# Mutating a nanobody against a DUF3870 protein

The target is a DUF3870 domain-containing protein from Eubacteriales.

Target sequence: MTVYDRNTVYFSAYAKLPCEMPSAHLNQNLDIGLIINYETGIVVGMSCTLITSDTKDFLKSIIVGYPIKELGIEPLIEEIKFRFLGASQKAVCVVLKATYEKYLAWMEAQFAKD

Starting nanobody, numbered sequentially along the chain: QVQLVESGGGLVQPGGSLRLSCAASGSDISGSHMGWYRQAPGKQRELVAHISYYGFTAYADSVKGRFTISRDNAKNTVYLQMNSLKPEDTAVYYCNEYRADEGNKDDGSLSGYLSWGQGTQVTVSS

Backbone model:
Amino acid sequence: MTVYDRNTVYFSAYAKLPCEMPSAHLNQNLDIGLIINYETGIVVGMSCTLITSDTKDFLKSIIVGYPIKELGIEPLIEEIKFRFLGASQKAVCVVLKATYEKYLAWMEAQFAKD
Amino acid sequence: QVQLVESGGGLVQPGGSLRLSCAASGSDISGSHMGWYRQAPGKQRELVAHISYYGFTAYADSVKGRFTISRDNAKNTVYLQMNSLKPEDTAVYYCNEYRADEGNKDDGSLSGYLSWGQGTQVTVSS
Repeated sequence: MTVYDRNTVYFSAYAKLPCEMPSAHLNQNLDIGLIINYETGIVVGMSCTLITSDTKDFLKSIIVGYPIKELGIEPLIEEIKFRFLGASQKAVCVVLKATYEKYLAWMEAQFAKD
Repeated sequence: QVQLVESGGGLVQPGGSLRLSCAASGSDISGSHMGWYRQAPGKQRELVAHISYYGFTAYADSVKGRFTISRDNAKNTVYLQMNSLKPEDTAVYYCNEYRADEGNKDDGSLSGYLSWGQGTQVTVSS
């Protein structure tokens, strides 16, 4: 069983996979969660409802270890656009941005003021 | 166990260059994300540059175009080439390593290990 440091928090968001083709598309949700250590600012874990374990592991290899607090989300998005050329690339980017915005809102709520 | 030793700091004039090295022992950095951070007097530590184990790099806006992070896995070393140095770059520079936890690579693994060096001083002044 994995134990995460008490300084970690889970954030997630989802998006419907868009229908880009004339034929009916699967109305599956892409759910991506990030486990972030708010003290170090590093993503320490990731969850994803997508597909095969190899695809999840590939995304994990890009996302886990990323210093999201200091770099923000855009360098991560650019790396995914360059390296993750699957059909769900746009959905992944959308969900990651949404998850990041939840992290920012949470950080603001906890630490911004009195 | 894991030790990160920074070197290459010093005093340099504005516009000059320095190359920092971070030699790791007790771990194989080929599976690690590496980073350079800096802390100026009276300020919080900030990220300068990041390099993933697979070679992706990202930089703080304040150093883009002037600093380059690189890694030499065979020498177990990460570098920071600093060009066009400014007085604002004066700080203690720290290397860090984010290691995948070997025993935690299974699905439910712990967060990876984060290790820091002791730092090297960079001073940019005339």

All structures and binding changes here are computed predictions, not experimental observations.

## Mutant 1

Modelling p.Tyr53Phe/p.Tyr54Met/p.Tyr98Arg suggests much poorer binding, with no reliable placement on the target. In the starting design, CDR2's Tyr53 rests on target Ser61 and Tyr54 on target Ile62 and Arg83, while CDR3's Tyr98 covers target Ile42, Val44 and Gly65. Losing two rings at once may be costly, but no single mutation can be blamed. The starting design remains the baseline.

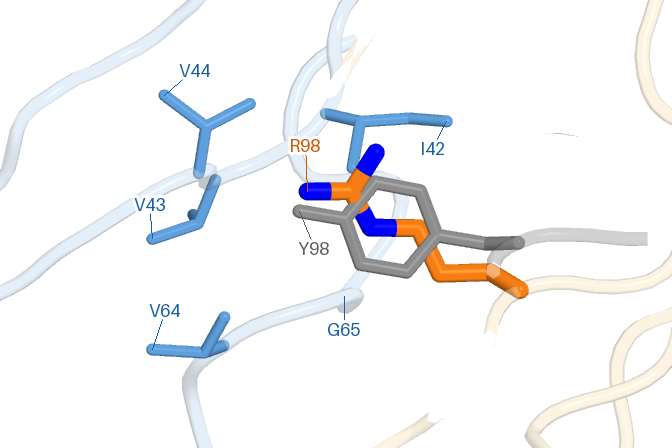
p.Tyr98Arg beside target Ile42, Val44 and Gly65, with the old side chain gray, the new one orange and target residues blue. Throughout, dashed lines are the polar contacts of just the one model drawn; a bond that most other predictions lack is treated as absent in the text.

## Mutant 2

For the p.Lys105Arg/p.Ser109Ile/p.Gly112Ile mutant, predicted binding improves. Within CDR3, residue 105 has no lasting contact either way, and residue 109 goes from grazing target Thr2 and Tyr4 to grazing Val3. Gly112 had no steady partner, whereas Ile112 lies against target Ile42 and Val44.

Covering that hydrophobic strand surface is a plausible source of the gain, though it is not isolated. The pose also shifts, costing binder Ala58, Tyr98 and Leu114 their contacts with target Leu71, Gly65 and Ile42, respectively. This mutant becomes the baseline.

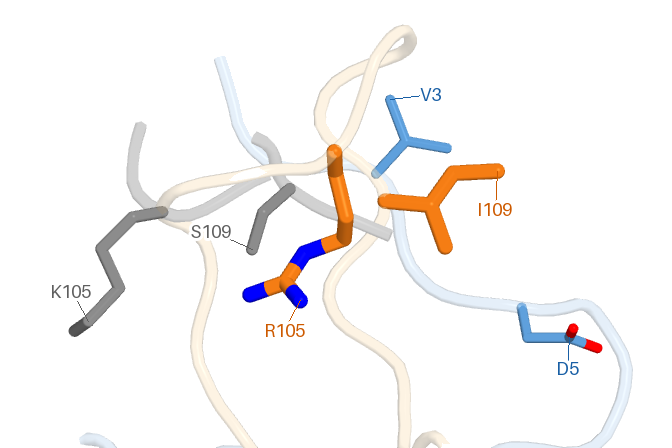
p.Ser109Ile and p.Lys105Arg with target Val3 and Asp5, the old binder overlaid on the new pose.

## Mutant 3

Predicted affinity after p.Tyr53Asn/p.Phe56Leu/p.Ala100Val stands far below the baseline's, and the binding mode is uncertain. Binder Tyr53 only brushes target Ser61, and Ala100 in CDR3 lightly meets target Val43, Val64 and Gly65. Phe56 in CDR2 sits firmly against target Tyr66, Pro75 and Glu79, so it has the most packing to lose.

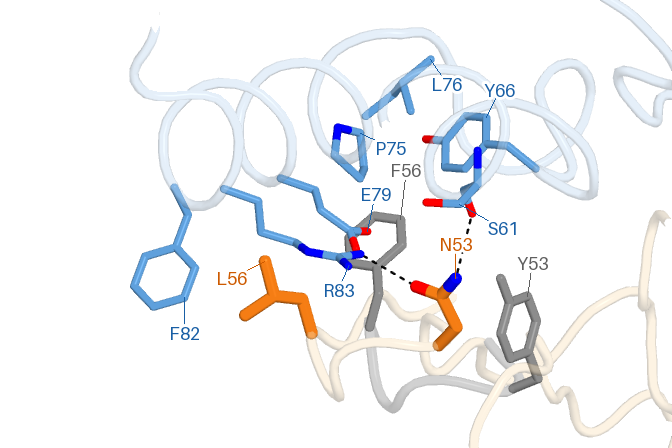
p.Phe56Leu and p.Tyr53Asn with target residues including Ser61, Tyr66, Pro75 and Glu79.

## Mutant 4

If p.Phe56Asp goes ahead, the baseline is expected to be the better binder. The ring's packing on target Tyr66, Pro75 and Glu79 disappears, and the nanobody adopts a different pose with Asp56 near target Glu78. Lost packing and repulsion between the acids probably both contribute.

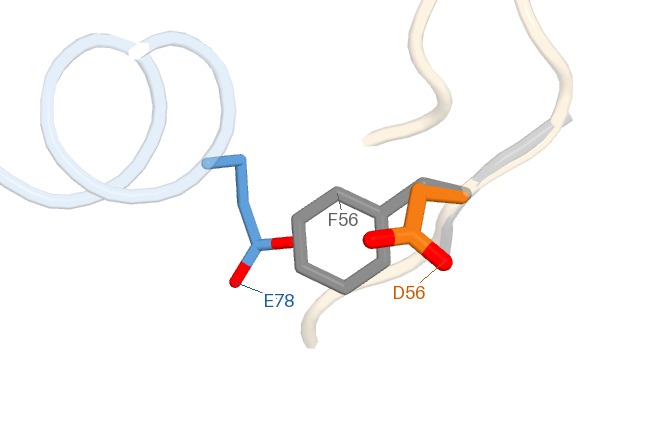
p.Phe56Asp near target Glu78, the old binder overlaid on the new pose.

## Mutant 5

Modelling p.Phe56Leu alone suggests much poorer binding, without a dependable complex. Leucine is hydrophobic but lacks the broad, flat face that phenylalanine offers target Tyr66 and Pro75, so shape seems to matter. This mutation could account for mutant 3 by itself.

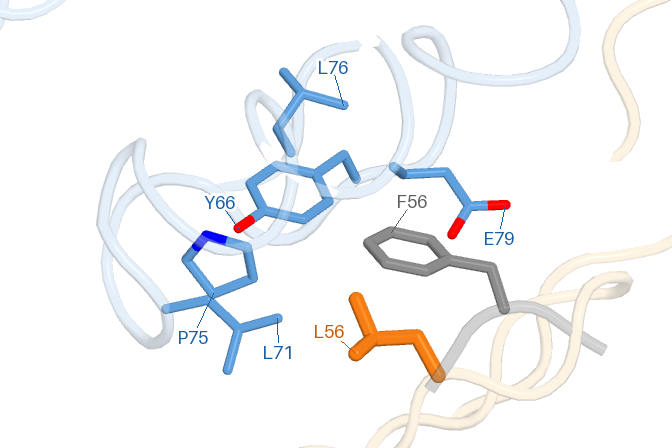
p.Phe56Leu among target Tyr66, Leu71, Pro75, Leu76 and Glu79.

## Mutant 6

For p.Tyr53Asp/p.Phe56Leu/p.Leu110Val, predicted binding deteriorates sharply, and no convincing pose emerges. Besides placing an acid by target Ser61, this shortens CDR3's Leu110, which lies on target Tyr4 and Val44. Since p.Phe56Leu is damaging alone, we learn little about either companion.

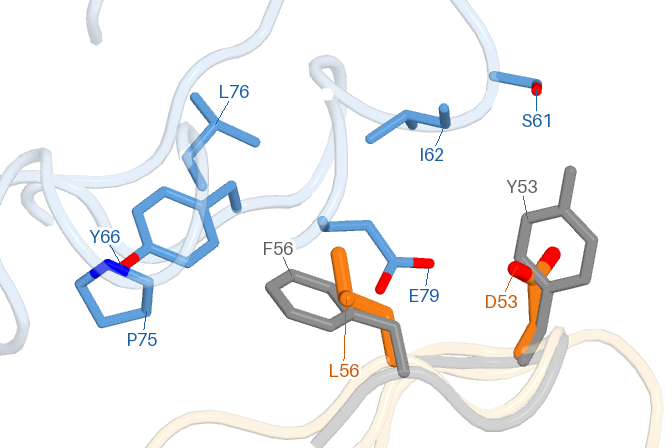
p.Phe56Leu and p.Tyr53Asp laid onto the baseline pose, near target Ser61, Tyr66, Pro75 and Glu79.

## Mutant 7

Computed affinity after p.Phe56His/p.Ile109Phe/p.Leu110Ala stands far below the baseline's, with the placement unresolved. Histidine offers target Tyr66 and Pro75 a smaller, more polar ring. Meanwhile, binder residue 109 grows beside target Val3, and Ala110 has little with which to reach target Tyr4 and Val44. Either end of the interface could be responsible.

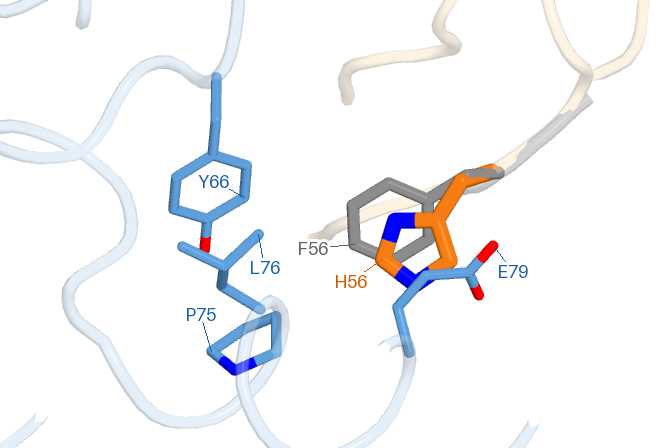
p.Phe56His laid onto the baseline pose, with target Tyr66, Pro75, Leu76 and Glu79.

## Mutant 8

With p.Glu102Leu, the baseline is predicted to be by far the better binder, and the mutant finds no trustworthy pose. Glu102 in CDR3 simply leans on target Thr2, which does not explain so large a loss. Its charge may matter, or its effect on the loop's shape.

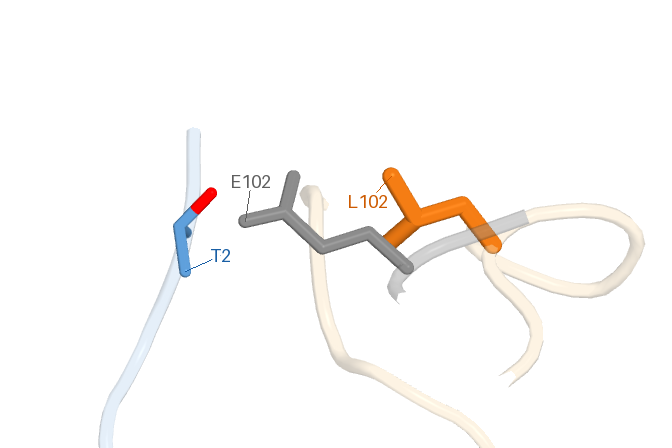
p.Glu102Leu laid onto the baseline pose, next to target Thr2.

## Mutant 9

Modelling p.Tyr54Met/p.Tyr59Phe/p.Tyr98Trp suggests much poorer binding and leaves the orientation in doubt. Binder Tyr54 gives up its ring against target Ile62 and Arg83, Tyr59 loses its hydroxyl at a marginal contact with target Leu71, and Tyr98 becomes bulkier over target Ile42. Methionine at 54 also appears in mutant 1, making it a suspect, though an unconfirmed one.

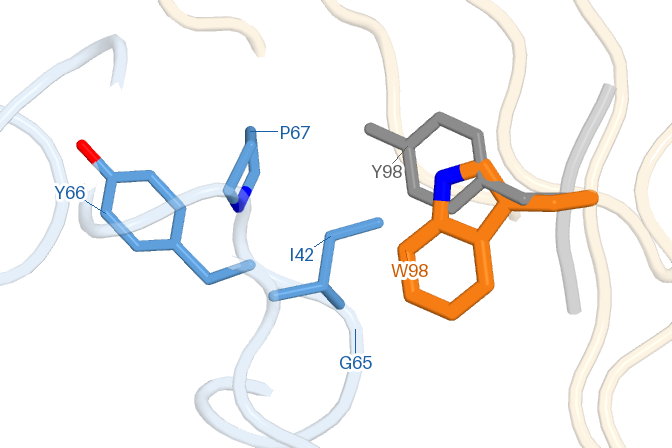
p.Tyr98Trp laid onto the baseline pose, with target Ile42, Gly65, Tyr66 and Pro67.

## Mutant 10

For the p.Ala100Val mutant, predicted binding improves. Alanine only skimmed target Val43, Val64 and Gly65, whereas valine nestles against Val44 and Val64. Binder Tyr98 also regains contact with target Gly65 and hydrogen-bonds to its backbone.

The two extra methyl groups probably fill a small hydrophobic gap and help seat CDR3. Mutant 3 carried this same mutation, showing how a useful change can be masked by its companions. Val100 joins the baseline.

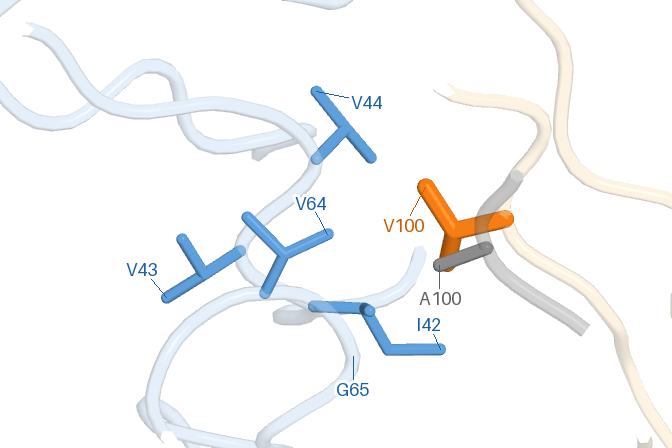
p.Ala100Val with target Ile42, Val43, Val44, Val64 and Gly65.

## Mutant 11

Predicted affinity after p.Glu102Trp stands far below the baseline's, with no credible docked arrangement. Binder Glu102 now lies against target Val64, but that hydrophobic neighbor does not make a large ring welcome. Together with p.Glu102Leu, this suggests the position prefers a polar or acidic side chain.

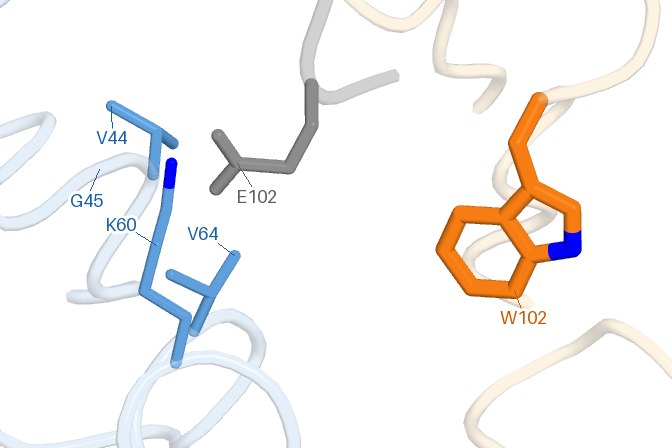
p.Glu102Trp laid onto the baseline pose, near target Val44, Lys60 and Val64.

## Mutant 12

If p.Ile112Asp goes ahead, the baseline is expected to bind far better, and the mutant cannot be placed reliably. Binder Ile112 covers target Ile42 and Val44. Aspartate holds its charge close to the backbone, so it would probably have to shed water against a surface that offers no compensating partner.

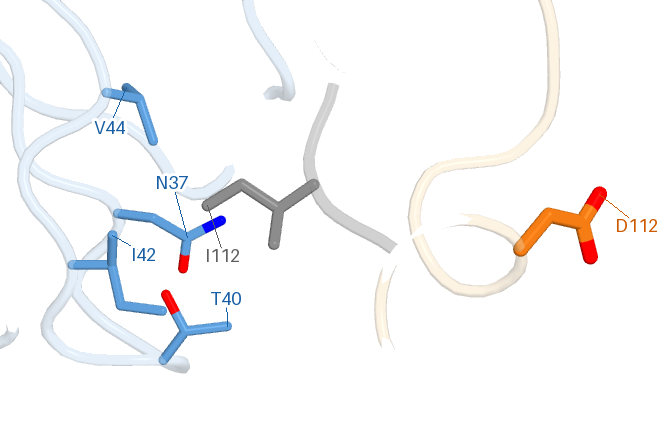
p.Ile112Asp laid onto the baseline pose, with target Asn37, Thr40, Ile42 and Val44.

## Mutant 13

Modelling p.Tyr53Phe/p.Ala58Leu/p.Glu102Leu suggests much poorer binding, in a different pose. In CDR2, Ala58 touched target Pro75, and Leu58 extends to Glu74 and Glu78 as well. However, binder residue 53 loses its faint contact with target Ser61, and residue 102 leaves target Val64. More contact at one position need not mean a better interface, and p.Glu102Leu was already harmful alone.

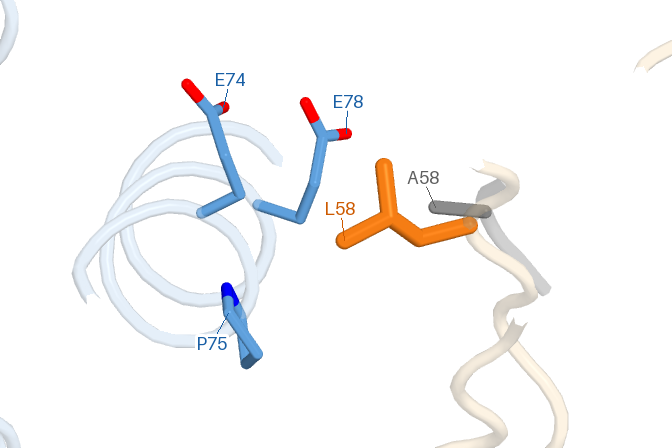
p.Ala58Leu with target Glu74, Pro75 and Glu78, the old binder overlaid on the new pose.

## Mutant 14

For the p.His50Val mutant, predicted binding deteriorates greatly, and the complex is ill-defined. His50 in CDR2 rests against target Pro67. A short, branched valine probably cannot reproduce the reach or flat surface of that ring.

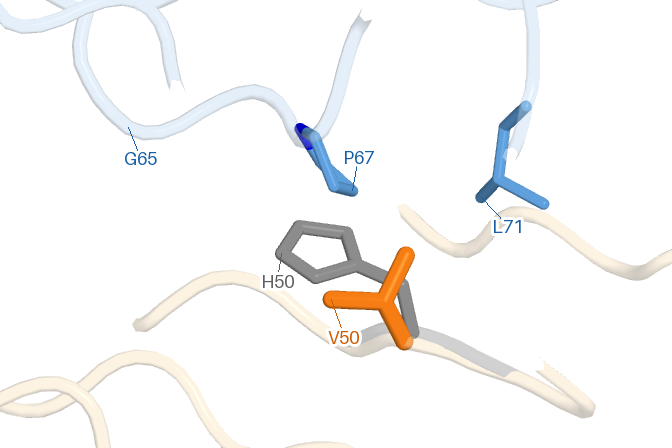
p.His50Val laid onto the baseline pose, with target Gly65, Pro67 and Leu71.

## Mutant 15

Computed affinity after p.Asp107Gly/p.Leu110Ile stands above the baseline's. In CDR3, Asp107 had no stable partner, while Gly107 just reaches target Met1. Leu110 by now touches target Thr2 and forms a backbone-to-backbone hydrogen bond with Val3. Ile110 keeps both and adds packing on target Tyr4.

Isoleucine's branching favors an extended backbone, which may suit this pairing, and glycine may let the loop turn more easily. Their contributions cannot be separated, and both enter the baseline.

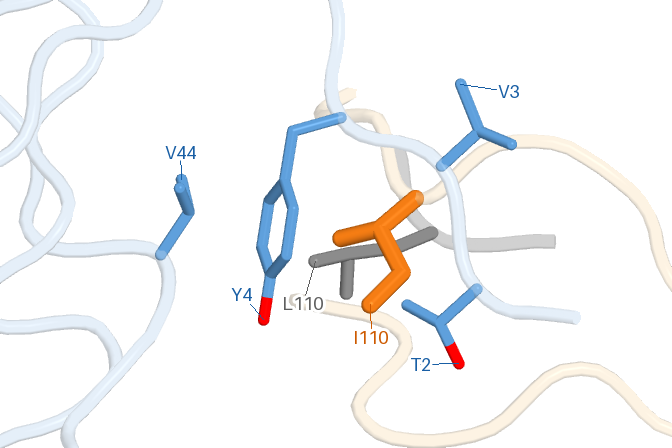
p.Leu110Ile with target Thr2, Val3, Tyr4 and Val44.

## Mutant 16

With p.Tyr54Phe/p.Tyr98Arg/p.Ile112Arg, the baseline is predicted to be roughly matched, in a shifted pose. Binder Phe54 keeps target Arg83 and gains Phe82, but loses Ser61, Ile62 and the hydrogen bond to Ile62's backbone. Arg98 still lies on target Ile42 and Gly65, without tyrosine's hydrogen bond. Arg112 leaves target Ile42 and Val44; unlike aspartate, it may be long enough to carry its charge into solvent.

Elsewhere, binder Phe56 loses target Tyr66 and Pro75, and Val100 loses target Val44. Possibly offsetting this, CDR1's His33 hydrogen-bonds to the backbones of target Ser61 and Val64, and binder His50 picks up target Leu71. The baseline is kept.

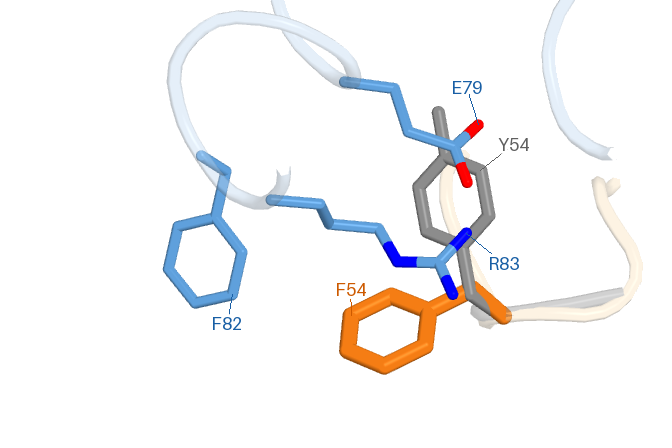
p.Tyr54Phe with target Glu79, Phe82 and Arg83, the old binder overlaid on the new pose.

## Mutant 17

Modelling p.Tyr53Leu/p.Glu102Asp/p.Leu114Ile suggests essentially unchanged binding. Binder residue 53 drops its slight contact with target Ser61, and residue 114 in CDR3 stays on target Thr40. In the current baseline, Glu102 forms a salt bridge with target Lys60, which the shorter aspartate loses. Binder Tyr54 also parts from target Ile62, and Phe56 from Pro75.

The contacts do not explain why these losses cost so little, but the salt bridge appears dispensable here, with an acid still at 102. The baseline stays.

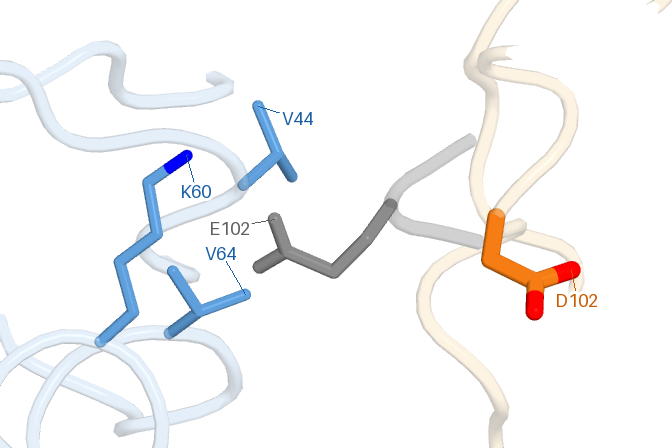
p.Glu102Asp with target Val44, Lys60 and Val64.

## What the predictions favor

The best design is mutant 15, which carries p.Ala100Val/p.Lys105Arg/p.Asp107Gly/p.Ser109Ile/p.Leu110Ile/p.Gly112Ile, all in CDR3. It is predicted to bind far better than the starting nanobody, with a confidently modelled interface.

Final sequence: QVQLVESGGGLVQPGGSLRLSCAASGSDISGSHMGWYRQAPGKQRELVAHISYYGFTAYADSVKGRFTISRDNAKNTVYLQMNSLKPEDTAVYYCNEYRVDEGNRDGGIISIYLSWGQGTQVTVSS

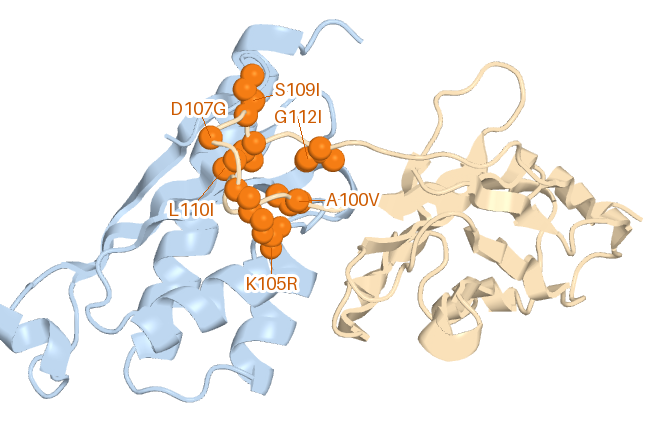
The final complex, with the target pale blue, the binder pale orange and side chains that differ from the start as orange spheres.

The predictions favor branched hydrophobic residues in CDR3: Val100 against target Val44 and Val64, Ile112 against target Ile42 and Val44, and Ile109 and Ile110 along the target's N-terminus, where Ile110 pairs with Val3's backbone. Only Val100's benefit is shown in isolation.

They also favor keeping the binder's rings, particularly Phe56 against target Tyr66, Pro75 and Glu79, and His50 against target Pro67. Tyr54 and Tyr98 add packing and hydrogen bonds to the backbones of target Ile62 and Gly65, although phenylalanine and arginine, respectively, are tolerated in one combination. Framework Leu47 extends the interface over target Pro67, Glu70 and Leu71, but is never varied.

Binder position 102, near target Lys60, does best as an acid, while 53 and 114 seem to allow some latitude. The changes the predictions disfavor most clearly are leucine or aspartate at 56, valine at 50, large hydrophobic side chains at 102 and aspartate at 112.